# Varying an antibody against a Bacteroides SH3 beta-barrel protein

The target, an SH3 beta-barrel fold-containing protein from Bacteroides: MKKNFRHDVMSLAHRIFSLAQMSWSIALKKAWLIVKLITKMHKGVASFQYQKTDGSIRSAQGTLLKSITDLLVNGNGKSNDKTVAYFDIEKQAFRCFKIENILTIA

The starting antibody Fv, numbered sequentially along each chain: VH: QVQLQQSGAELVRPGASVTLSCKASGYISTYLRYHWVKQTPVHGLEWIGTISAFFDYLAYNQKFKGKAILTAGKSSSTAYMELRSLTSEDSAVYYCTGQLGPYEYWGQGTLVTVSA VL: DVVMTQTPLSLPVSLGDQASISCRSSQSLLDDNGNNWLHWYLQKPGQSPNLLIYKASNRASGVPDRFSGSGSGTDFTLKISRVEAEDLGVYFCSQSEHKPYTFGGGTKLEIK

A model of the two together, with the target as the first chain:
Amino acid sequence: MKKNFRHDVMSLAHRIFSLAQMSWSIALKKAWLIVKLITKMHKGVASFQYQKTDGSIRSAQGTLLKSITDLLVNGNGKSNDKTVAYFDIEKQAFRCFKIENILTIA
Amino acid sequence: QVQLQQSGAELVRPGASVTLSCKASGYISTYLRYHWVKQTPVHGLEWIGTISAFFDYLAYNQKFKGKAILTAGKSSSTAYMELRSLTSEDSAVYYCTGQLGPYEYWGQGTLVTVSA
Amino acid sequence: DVVMTQTPLSLPVSLGDQASISCRSSQSLLDDNGNNWLHWYLQKPGQSPNLLIYKASNRASGVPDRFSGSGSGTDFTLKISRVEAEDLGVYFCSQSEHKPYTFGGGTKLEIK
């Protein structure tokens, strides 16, 4: 378990800030949302919203539970430093969104 | 090997209710999401609704909301569909399917006949 | 509701022929991740439907290579390169991009 969540959040906030036109305080807020979301999804199902590339908003339920992801061999759902991947409950497939596009977590 | 076993044929009178069951077995049955599908010669295949106990998911085709009530057991790997206030329009073969991602399995179907 | 229109309604073939079935949707089935939420099923006589192709072009487990799916957006095609007796039955397309999920009316593949 990492002891330095603040370092991980700060690195993510810098990346978000560099990728999109927004204030530092908004970039930092989005970085915290991303860390919280990923943590929730590794423990179960999270409800969240993000902006899609076409500008519309997706309200999603997603998971990264290992018991599920291990069953879905060769999934296309790996996150990287610019996107978050998740198994979408409604779509029954991995989807991703850009880290700067996170809006809310329920 | 995932298998879905549906309950047997039903002959029922108009105005009654009936509950159909669909039991899944196999290594991913805990995570399955169940779809219910109606088949008639006139309307073909119609999606009724979807339920998952594990994911706490429930969605209905608006056409069937109120007619069909979906429930599922969290530990039993069994989905249920109650059909209420039956009429001759409800006579059909009803399928359950179980899905996790790209994996999809169909039950054998349950014939419901509504006859006076 | 998204209307799924299949053509032809009946497709008589000789064994060994190539078969082609069309499915057109009234709305695009392409999502912003590049997936087409169009699926193909075969219902053999006396059996339940079984999944053949998911997301337009991916064969389900155990489906022979002679089945292929193609298309994007609103126009989709299922091809069978060499029809065998076990391929006879009714083929359905379906969509799961928009609720309610809907099915095509079916195409009966039968011997001439």
């Amino acid at each position: 378990m990492k002891k330095n969540f603040r370092h991980d959040v700060m690195s993510l906030a810098h990346r978000i800030f560099s990728l999109a036109q927004m204030s530092w305080s908004i970039a930092l807020k989005k970085a915290w949302l991303i860390v919280k979301l990923i943590t929730k999804m590794h423990k179960g199902v999270a409800s969240f919203q993000y902006q899609k590339t076409d500008g519309s908003i997706r309200s999603a339920q997603g998971t990264l539970l290992k018991s599920i992801t291990d069953l879905l061999v060769n999934g296309n759902g790996k996150s990287n430093d610019k996107t978050v991947a998740y198994f979408d409950i409604e779509k029954q497939a991995f989807r991703c969104f850009k880290i700067e596009n996170i809006l809310t977590i329920a | 090997q995932v298998q879905l076993q549906q309950s047997g044929a039903e002959l029922v009178r108009p105005g009654a209710s009936v509950t159909l069951s669909c039991k899944a077995s196999g290594y991913i049955s805990t995570y399955l999401r169940y779809h219910w599908v109606k088949q008639t010669p006139v309307h073909g295949l119609e999606w009724i609704g979807t339920i998952s106990a594990f994911f706490d998911y429930l969605a209905y085709n608006q056409k069937f909301k109120g007619k069909a009530i979906l429930t599922a057991g969290k530990s039993s790997s069994t989905a249920y569909m109650e059909l209420r206030s039956l009429t001759s329009e409800d006579s059909a073969v009803y399928y359950c399917t179980g899905q996790l991602g790209p994996y999809e399995y169909w039950g054998q179907g349950t014939l419901v006949t509504v006859s006076a | 509701d998204v209307v799924m229109t299949q053509t032809p309604l009946s497709l008589p073939v000789s064994l060994g022929d190539q078969a082609s079935i069309s499915c057109r949707s009234s709305q695009s089935l392409l999502d912003d991740n590049g997936n087409n939420w169009l699926h193909w099923y075969l219902q053999k006589p006396g059996q339940s439907p079984n999944l053949l192709i998911y997301k337009a072009s991916n064969r389900a487990s155990g489906v022979p290579d002679r089945f292929s799916g193609s298309g994007s957006g609103t126009d989709f095609t299922l091809k069978i390169s060499r029809v065998e007796a076990e391929d006879l039955g009714v083929y359905f397309c379906s969509q799961s991009e928009h609720k309610p999920y809907t099915f095509g009316g079916g195409t009966k593949l039968e011997i001439k």

All structures and binding outcomes here are computed, and none has been measured.

## 1. Heavy Ile28Asn + Arg33Asn, light His98Tyr

Problem: Heavy Ile28 rests on target Leu71, heavy Arg33 hydrogen-bonds to the target backbone at Ile89 and Glu90, and light His98 has no steady partner. What do these substitutions do to binding?

Solution: Predicted binding is greatly enhanced, making this variant the reference. Heavy Asn33 keeps the Ile89 bond and adds one to target Gln92, perhaps because a short amide fits better there. Heavy Asn28 still touches target Leu71 and light Tyr98 grazes Lys91, so any of the three may contribute.

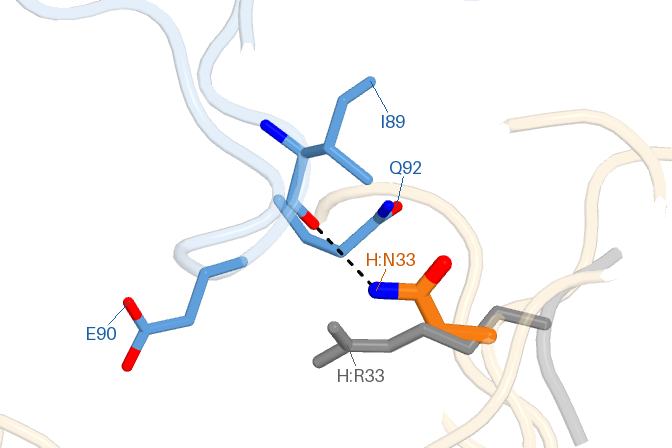
Heavy Arg33Asn by target Ile89, Glu90 and Gln92, with the old side chain gray, the new orange and the target blue. The close-ups each come from a single predicted structure, whose polar contacts are dashed; the discussion ignores those that don't recur across predictions.

## 2. Heavy Phe54Tyr, light Asp32Pro + Asn33Tyr

Problem: Heavy Phe54 grazes target Ile68, while light Asp32 and Asn33 hydrogen-bond to target Thr53 and Cys96. Would this variant bind less well than the reference?

Solution: Yes, less well, by prediction. Both tyrosines find packing partners, but proline gives up the bonds to target Thr53, a plausible cost.

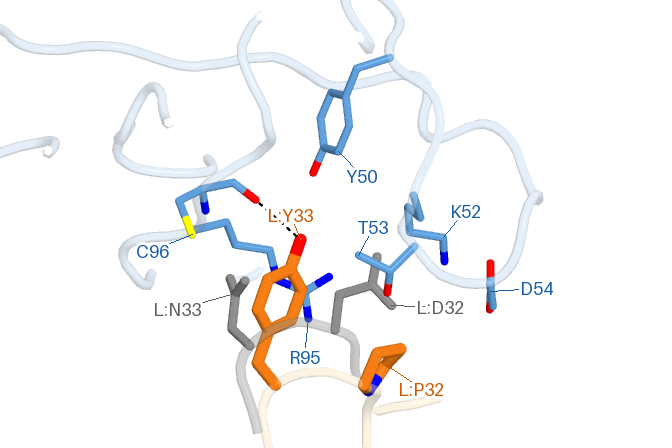
Light Asn33Tyr + Asp32Pro near target Thr53, Arg95 and Cys96.

## 3. Heavy Asn33Ser, light Ser96Glu + Glu97Asp

Problem: Heavy Asn33 bonds to target Ile89 and Gln92. Light Ser96 and Glu97 hold target Lys91 through their backbones, and Glu97 adds a salt bridge. Is the change harmful or helpful?

Solution: Neither; it is modelled as roughly neutral, and the reference stays. Heavy Ser33 retains only the Gln92 bond, but the links to target Lys91 survive, which may explain the tolerance.

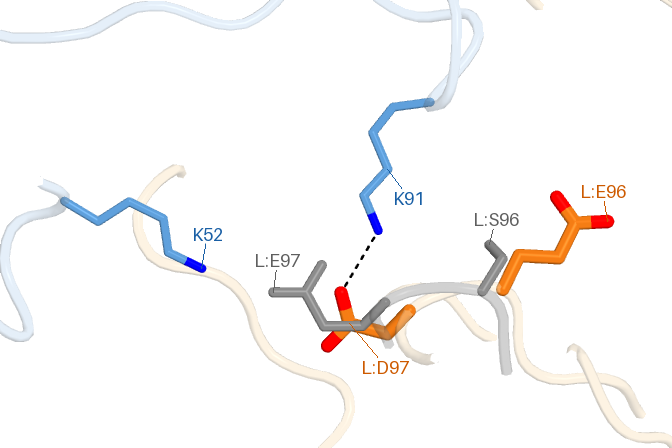
Light Glu97Asp + Ser96Glu beside target Lys52 and Lys91.

## 4. Heavy Tyr31Leu + Glu104Asp, light Asn33Asp

Problem: Heavy Tyr31 lies against target Ile68 and Leu71, heavy Glu104 has no steady partner, and light Asn33 bonds to the backbone of target Cys96. Does affinity stay intact?

Solution: Predicted affinity actually increases, and this becomes the reference. Heavy Leu31 meets the target's helical Leu71 and Leu72, while light Asp33 keeps its bond and settles against Arg95. Hydrophobic fit and charge complementarity could both help; heavy Asp104 remains out of contact.

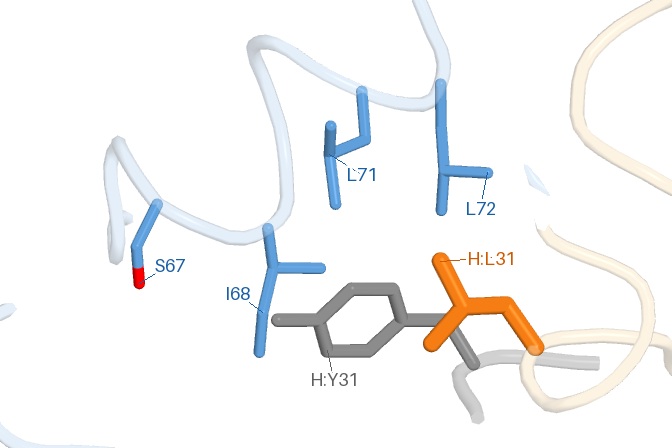
Heavy Tyr31Leu by target Ile68, Leu71 and Leu72.

## 5. Heavy Asn33Ser, light Asp33Asn + Tyr98His

Problem: In the reference, heavy Asn33 bonds to target Ile89, Glu90 and Gln92, light Asp33 touches Arg95 and Cys96, and light Tyr98 bonds to Lys52 and Asp54. How does binding respond?

Solution: Predicted binding is reduced. Light Asn33 still holds target Cys96, but heavy Ser33 and light His98 lose their predecessors' hydrogen bonds, probably for lack of reach.

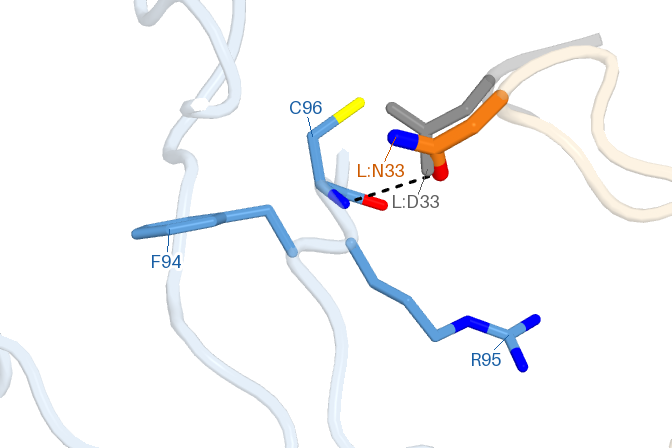
Light Asp33Asn beside target Phe94, Arg95 and Cys96.

## 6. Heavy Leu31Tyr + Phe55Trp, light Asp32Gln

Problem: Heavy Leu31 covers target Leu71 and Leu72, heavy Phe55 covers Ile68 and Ile89, and light Asp32 bonds to Thr53. Would this variant bind less well?

Solution: Yes, it is expected to. Heavy Trp55 and light Gln32 touch more of the target, yet heavy Tyr31 leaves the leucine pair and light Tyr98 loses its bonds. The extra contact apparently cannot compensate.

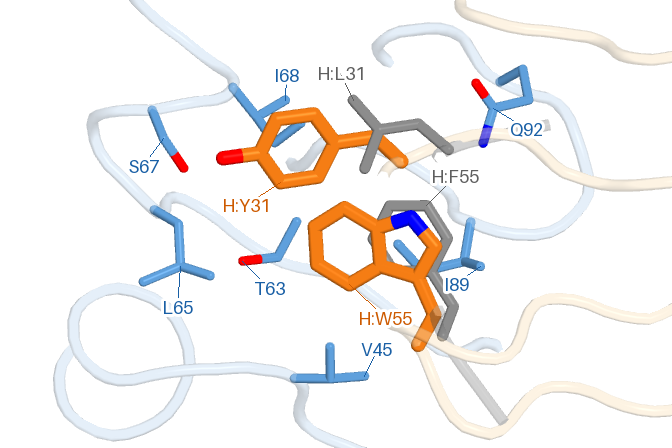
Heavy Phe55Trp + Leu31Tyr near target Val45, Leu65, Ile68 and Ile89.

## 7. Heavy Phe54Arg + Phe55Tyr, light Ser96Gly

Problem: Both heavy phenylalanines lean on target Ile68, and the backbone of light Ser96 bonds to target Lys91. Do these substitutions harm or help?

Solution: They harm the predicted complex. Heavy Tyr55 and light Gly96 preserve the old contacts, but heavy Arg54 leaves target Ile68 and only brushes Leu71. A charge likely suits this greasy patch poorly.

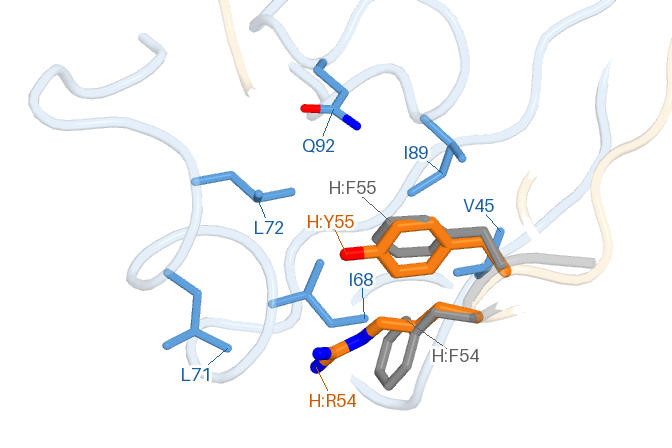
Heavy Phe55Tyr + Phe54Arg near target Ile68, Leu71 and Ile89.

## 8. Heavy Tyr57Asn + Leu100Ile, light Asp31Thr

Problem: Heavy Tyr57 spans target Gln61, Ile89 and Glu90, heavy Leu100 touches Leu72, and light Asp31 forms a salt bridge with Arg95. Is affinity preserved?

Solution: No, computed affinity drops. Heavy Ile100 keeps its contact, but heavy Asn57 hardly reaches the target and light Thr31 cannot form a salt bridge. Either loss could matter.

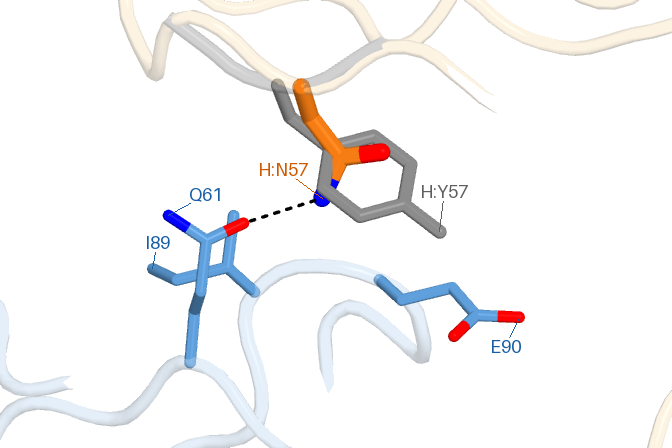
Heavy Tyr57Asn by target Gln61, Ile89 and Glu90.

## 9. Heavy Asn33Gly, light Glu97Gln + Lys99Leu

Problem: Heavy Asn33 bonds to target Ile89, Glu90 and Gln92. Light Glu97 pairs with target Lys52, Lys91 and Arg95, and light Lys99 with Glu90. What is the consequence for binding?

Solution: Predicted binding falls sharply. Glycine loses the hydrogen bonds, and neither glutamine nor leucine can form salt bridges. Stripping so much polar contact at once is the likely cause.

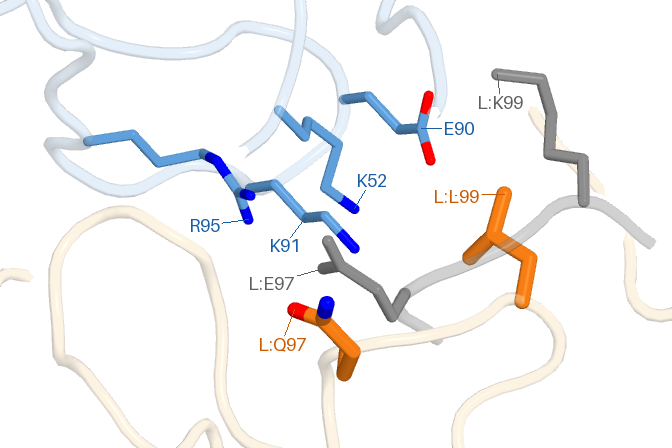
Light Glu97Gln + Lys99Leu among target Lys52, Glu90, Lys91 and Arg95.

## 10. Heavy Leu58Thr, light Asp33Asn + Lys99Leu

Problem: Heavy Leu58 has no steady partner, light Asp33 touches target Arg95 and Cys96, and light Lys99 pairs with Glu90 close to Arg58. Would this variant bind less well?

Solution: No, about as well in the model, and the reference stays. Light Asn33 bonds to the backbone of target Phe94 and Cys96. Light Leu99 loses a salt bridge but also the repulsion from target Arg58, possibly an even trade.

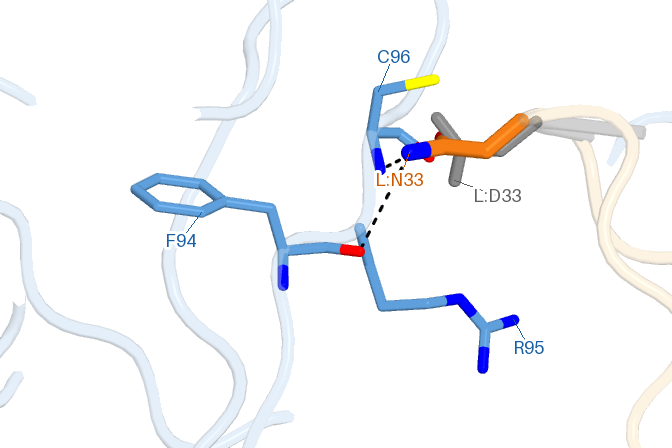
Light Asp33Asn near target Phe94, Arg95 and Cys96.

## 11. Heavy Asn33Ser + Gly101Leu, light Glu97Asp

Problem: Heavy Asn33 and the backbone of heavy Gly101 both bond to target Gln92, while light Glu97 holds Lys52, Lys91 and Arg95. Is this combination harmful or helpful?

Solution: It is predicted to be very harmful. Heavy Leu101 loses contact, heavy Ser33 keeps only target Gln92, and light Asp97 trades Lys91 for Arg58. The serine and aspartate were tolerated in variant 3, which casts suspicion on leucine, although the reference has since changed.

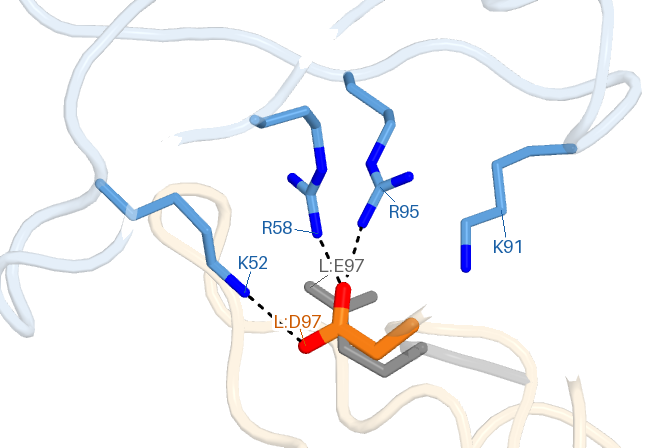
Light Glu97Asp among target Lys52, Arg58, Lys91 and Arg95.

## 12. Heavy Leu100Tyr, light Asp31Trp + Glu97Asp

Problem: Heavy Leu100 touches target Leu72, and light Asp31 and Glu97 both pair with target Arg95. Does affinity hold?

Solution: No, predicted affinity drops steeply. Heavy Tyr100 adds a bond to target Leu71 and light Trp31 lies against Lys52 and Arg95, but both light positions lose their salt bridges. Bulk seems a poor replacement for charge here.

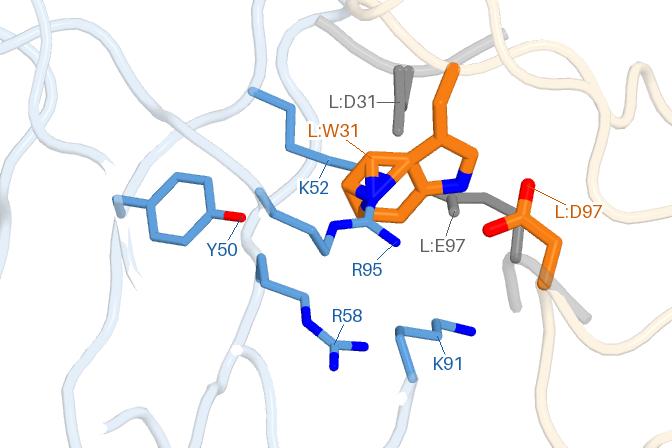
Light Glu97Asp + Asp31Trp near target Lys52, Lys91 and Arg95.

## 13. Heavy Asn33Leu + Pro102Tyr, light Tyr98His

Problem: Heavy Asn33 bonds to target Ile89, Glu90 and Gln92, heavy Pro102 grazes Leu72 and Gln92, and light Tyr98 bonds to Lys52 and Asp54. What happens to binding?

Solution: Modelled binding is greatly reduced. Heavy Leu33 sits against target Ile89 and Gln92 without hydrogen bonds, probably leaving polar groups unsatisfied. Light His98 disengages, and heavy Tyr102 adds little contact.

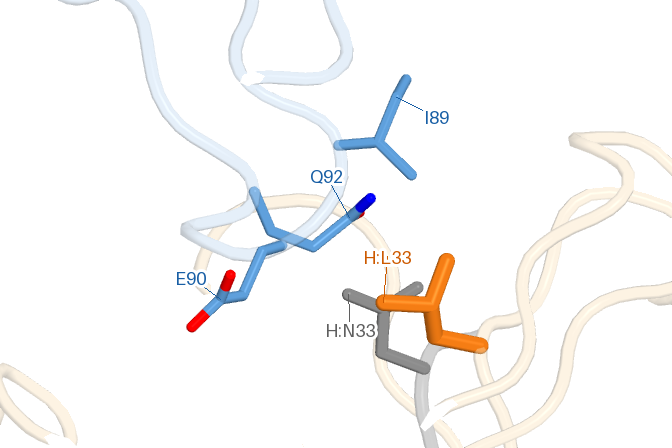
Heavy Asn33Leu by target Ile89, Glu90 and Gln92.

## 14. Heavy Leu100Pro, light Asp32Ser + Lys55Arg

Problem: Heavy Leu100 touches target Leu72, light Asp32 bonds to Thr53, and light Lys55 grazes Ala93. Would this variant bind less well?

Solution: Yes, far less well, by prediction. Heavy Pro100 leaves target Leu72 and neighboring heavy Gly101 loses its bond to Gln92, suggesting a distorted CDR-H3 loop. Light Ser32 also swaps target Thr53 for Cys96, while light Arg55 stays marginal.

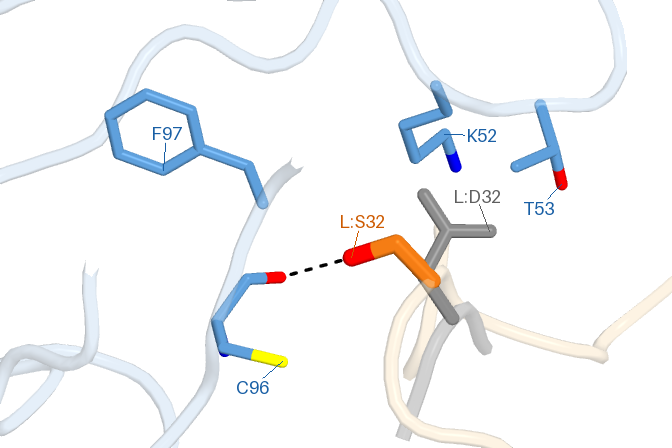
Light Asp32Ser near target Thr53 and Cys96.

## 15. Heavy Asn28Gly + Pro102Thr, light Glu97Gln

Problem: Heavy Asn28 and Pro102 only skim the target, whereas light Glu97 pairs with target Lys52, Lys91 and Arg95. Does this change harm or help?

Solution: It does heavy harm to the computed complex. Light Gln97 keeps its backbone bond to target Lys91 but no salt bridges, a likely cost. The heavy substitutions alter little direct contact, though they might reshape their loops.

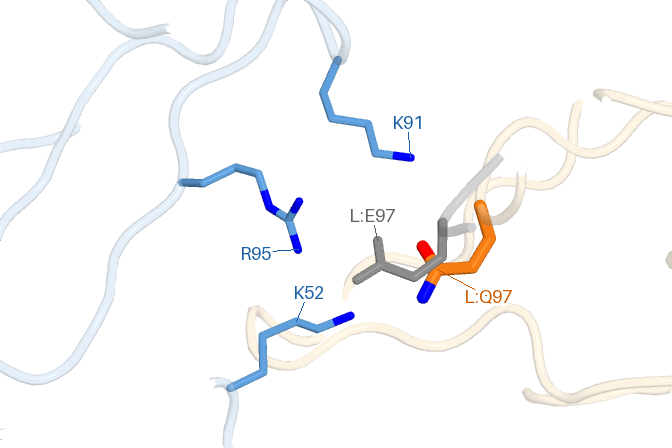
Light Glu97Gln among target Lys52, Lys91 and Arg95.

## 16. Heavy Leu31Gly, light Asp33Thr + Tyr98Arg

Problem: Heavy Leu31 covers target Leu71 and Leu72, light Asp33 touches Arg95 and Cys96, and light Tyr98 bonds to Lys52 and Asp54. Is affinity left intact?

Solution: No, expected affinity drops. Glycine abandons the leucines, and threonine keeps only the bond to target Cys96. Light Arg98 pairs with target Asp54 but sits near Lys52, whose repulsion may offset that gain.

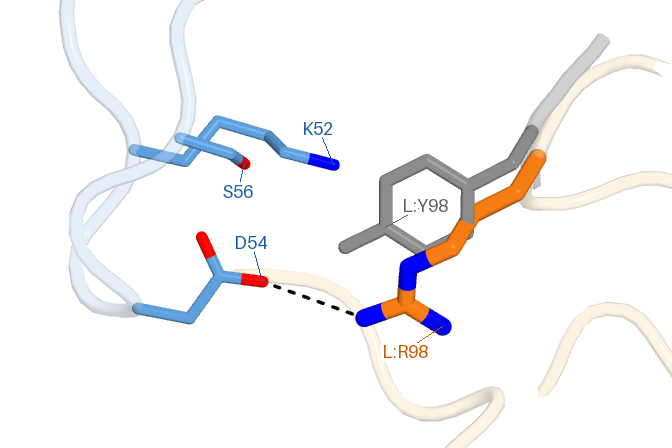
Light Tyr98Arg by target Lys52, Asp54 and Ser56.

## 17. Light Asp33Glu + Glu97Gln + Tyr101Gly

Problem: Light Asp33 touches target Arg95 and Cys96, light Glu97 pairs with Lys52, Lys91 and Arg95, and light Tyr101 bonds to Glu90. How does binding fare?

Solution: Predicted binding is reduced. Light Glu33 keeps most of its contacts, so the likelier costs are the salt bridges missing at light Gln97 and the bond missing at light Gly101.

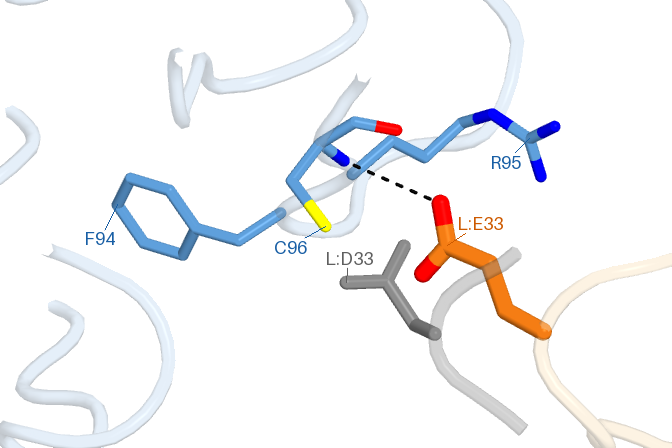
Light Asp33Glu beside target Phe94, Arg95 and Cys96.

## What the target wants

Variant 4 is the best design, predicted to bind far better than the start. It carries heavy Ile28Asn + Tyr31Leu + Arg33Asn + Glu104Asp and light Asn33Asp + His98Tyr.

Its sequence: VH: QVQLQQSGAELVRPGASVTLSCKASGYNSTLLNYHWVKQTPVHGLEWIGTISAFFDYLAYNQKFKGKAILTAGKSSSTAYMELRSLTSEDSAVYYCTGQLGPYDYWGQGTLVTVSA VL: DVVMTQTPLSLPVSLGDQASISCRSSQSLLDDDGNNWLHWYLQKPGQSPNLLIYKASNRASGVPDRFSGSGSGTDFTLKISRVEAEDLGVYFCSQSEYKPYTFGGGTKLEIK

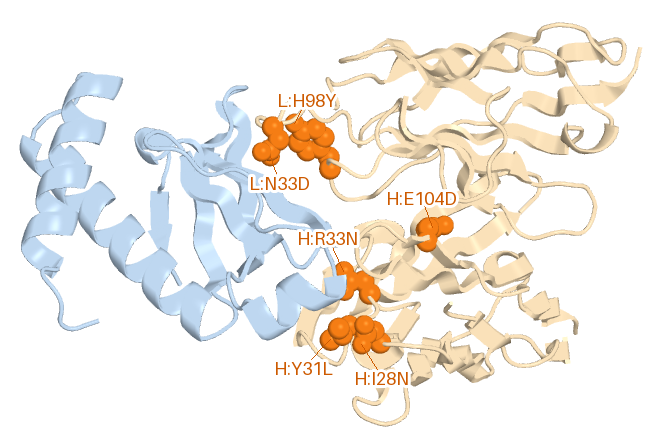
The final complex, with the target pale blue, the binder pale orange and side chains that differ from the start as orange spheres.

Because substitutions came in groups, individual preferences are inferences. On the heavy chain, the predictions favor hydrophobic side chains at Leu31, Phe54, Phe55 and Leu100 against target Ile68, Leu71 and Leu72, with Tyr57 covering Ile89 and Glu90. Around target Gln92, they favor a small hydrogen-bonding residue at heavy 33, preferably asparagine, and glycine at heavy 101.

On the light chain, they favor acidic Asp31 and Glu97 facing target Lys52, Lys91 and Arg95. Light Asp32, Tyr98 and Tyr101 supply hydrogen bonds, while light 33 accepts aspartate or asparagine, and light Lys99 appears replaceable.

The predictions argue against neutralizing light Glu97, putting proline or bulk into heavy 100 and 101, and trading hydrogen bonds or salt bridges for larger side chains that merely touch more of the target.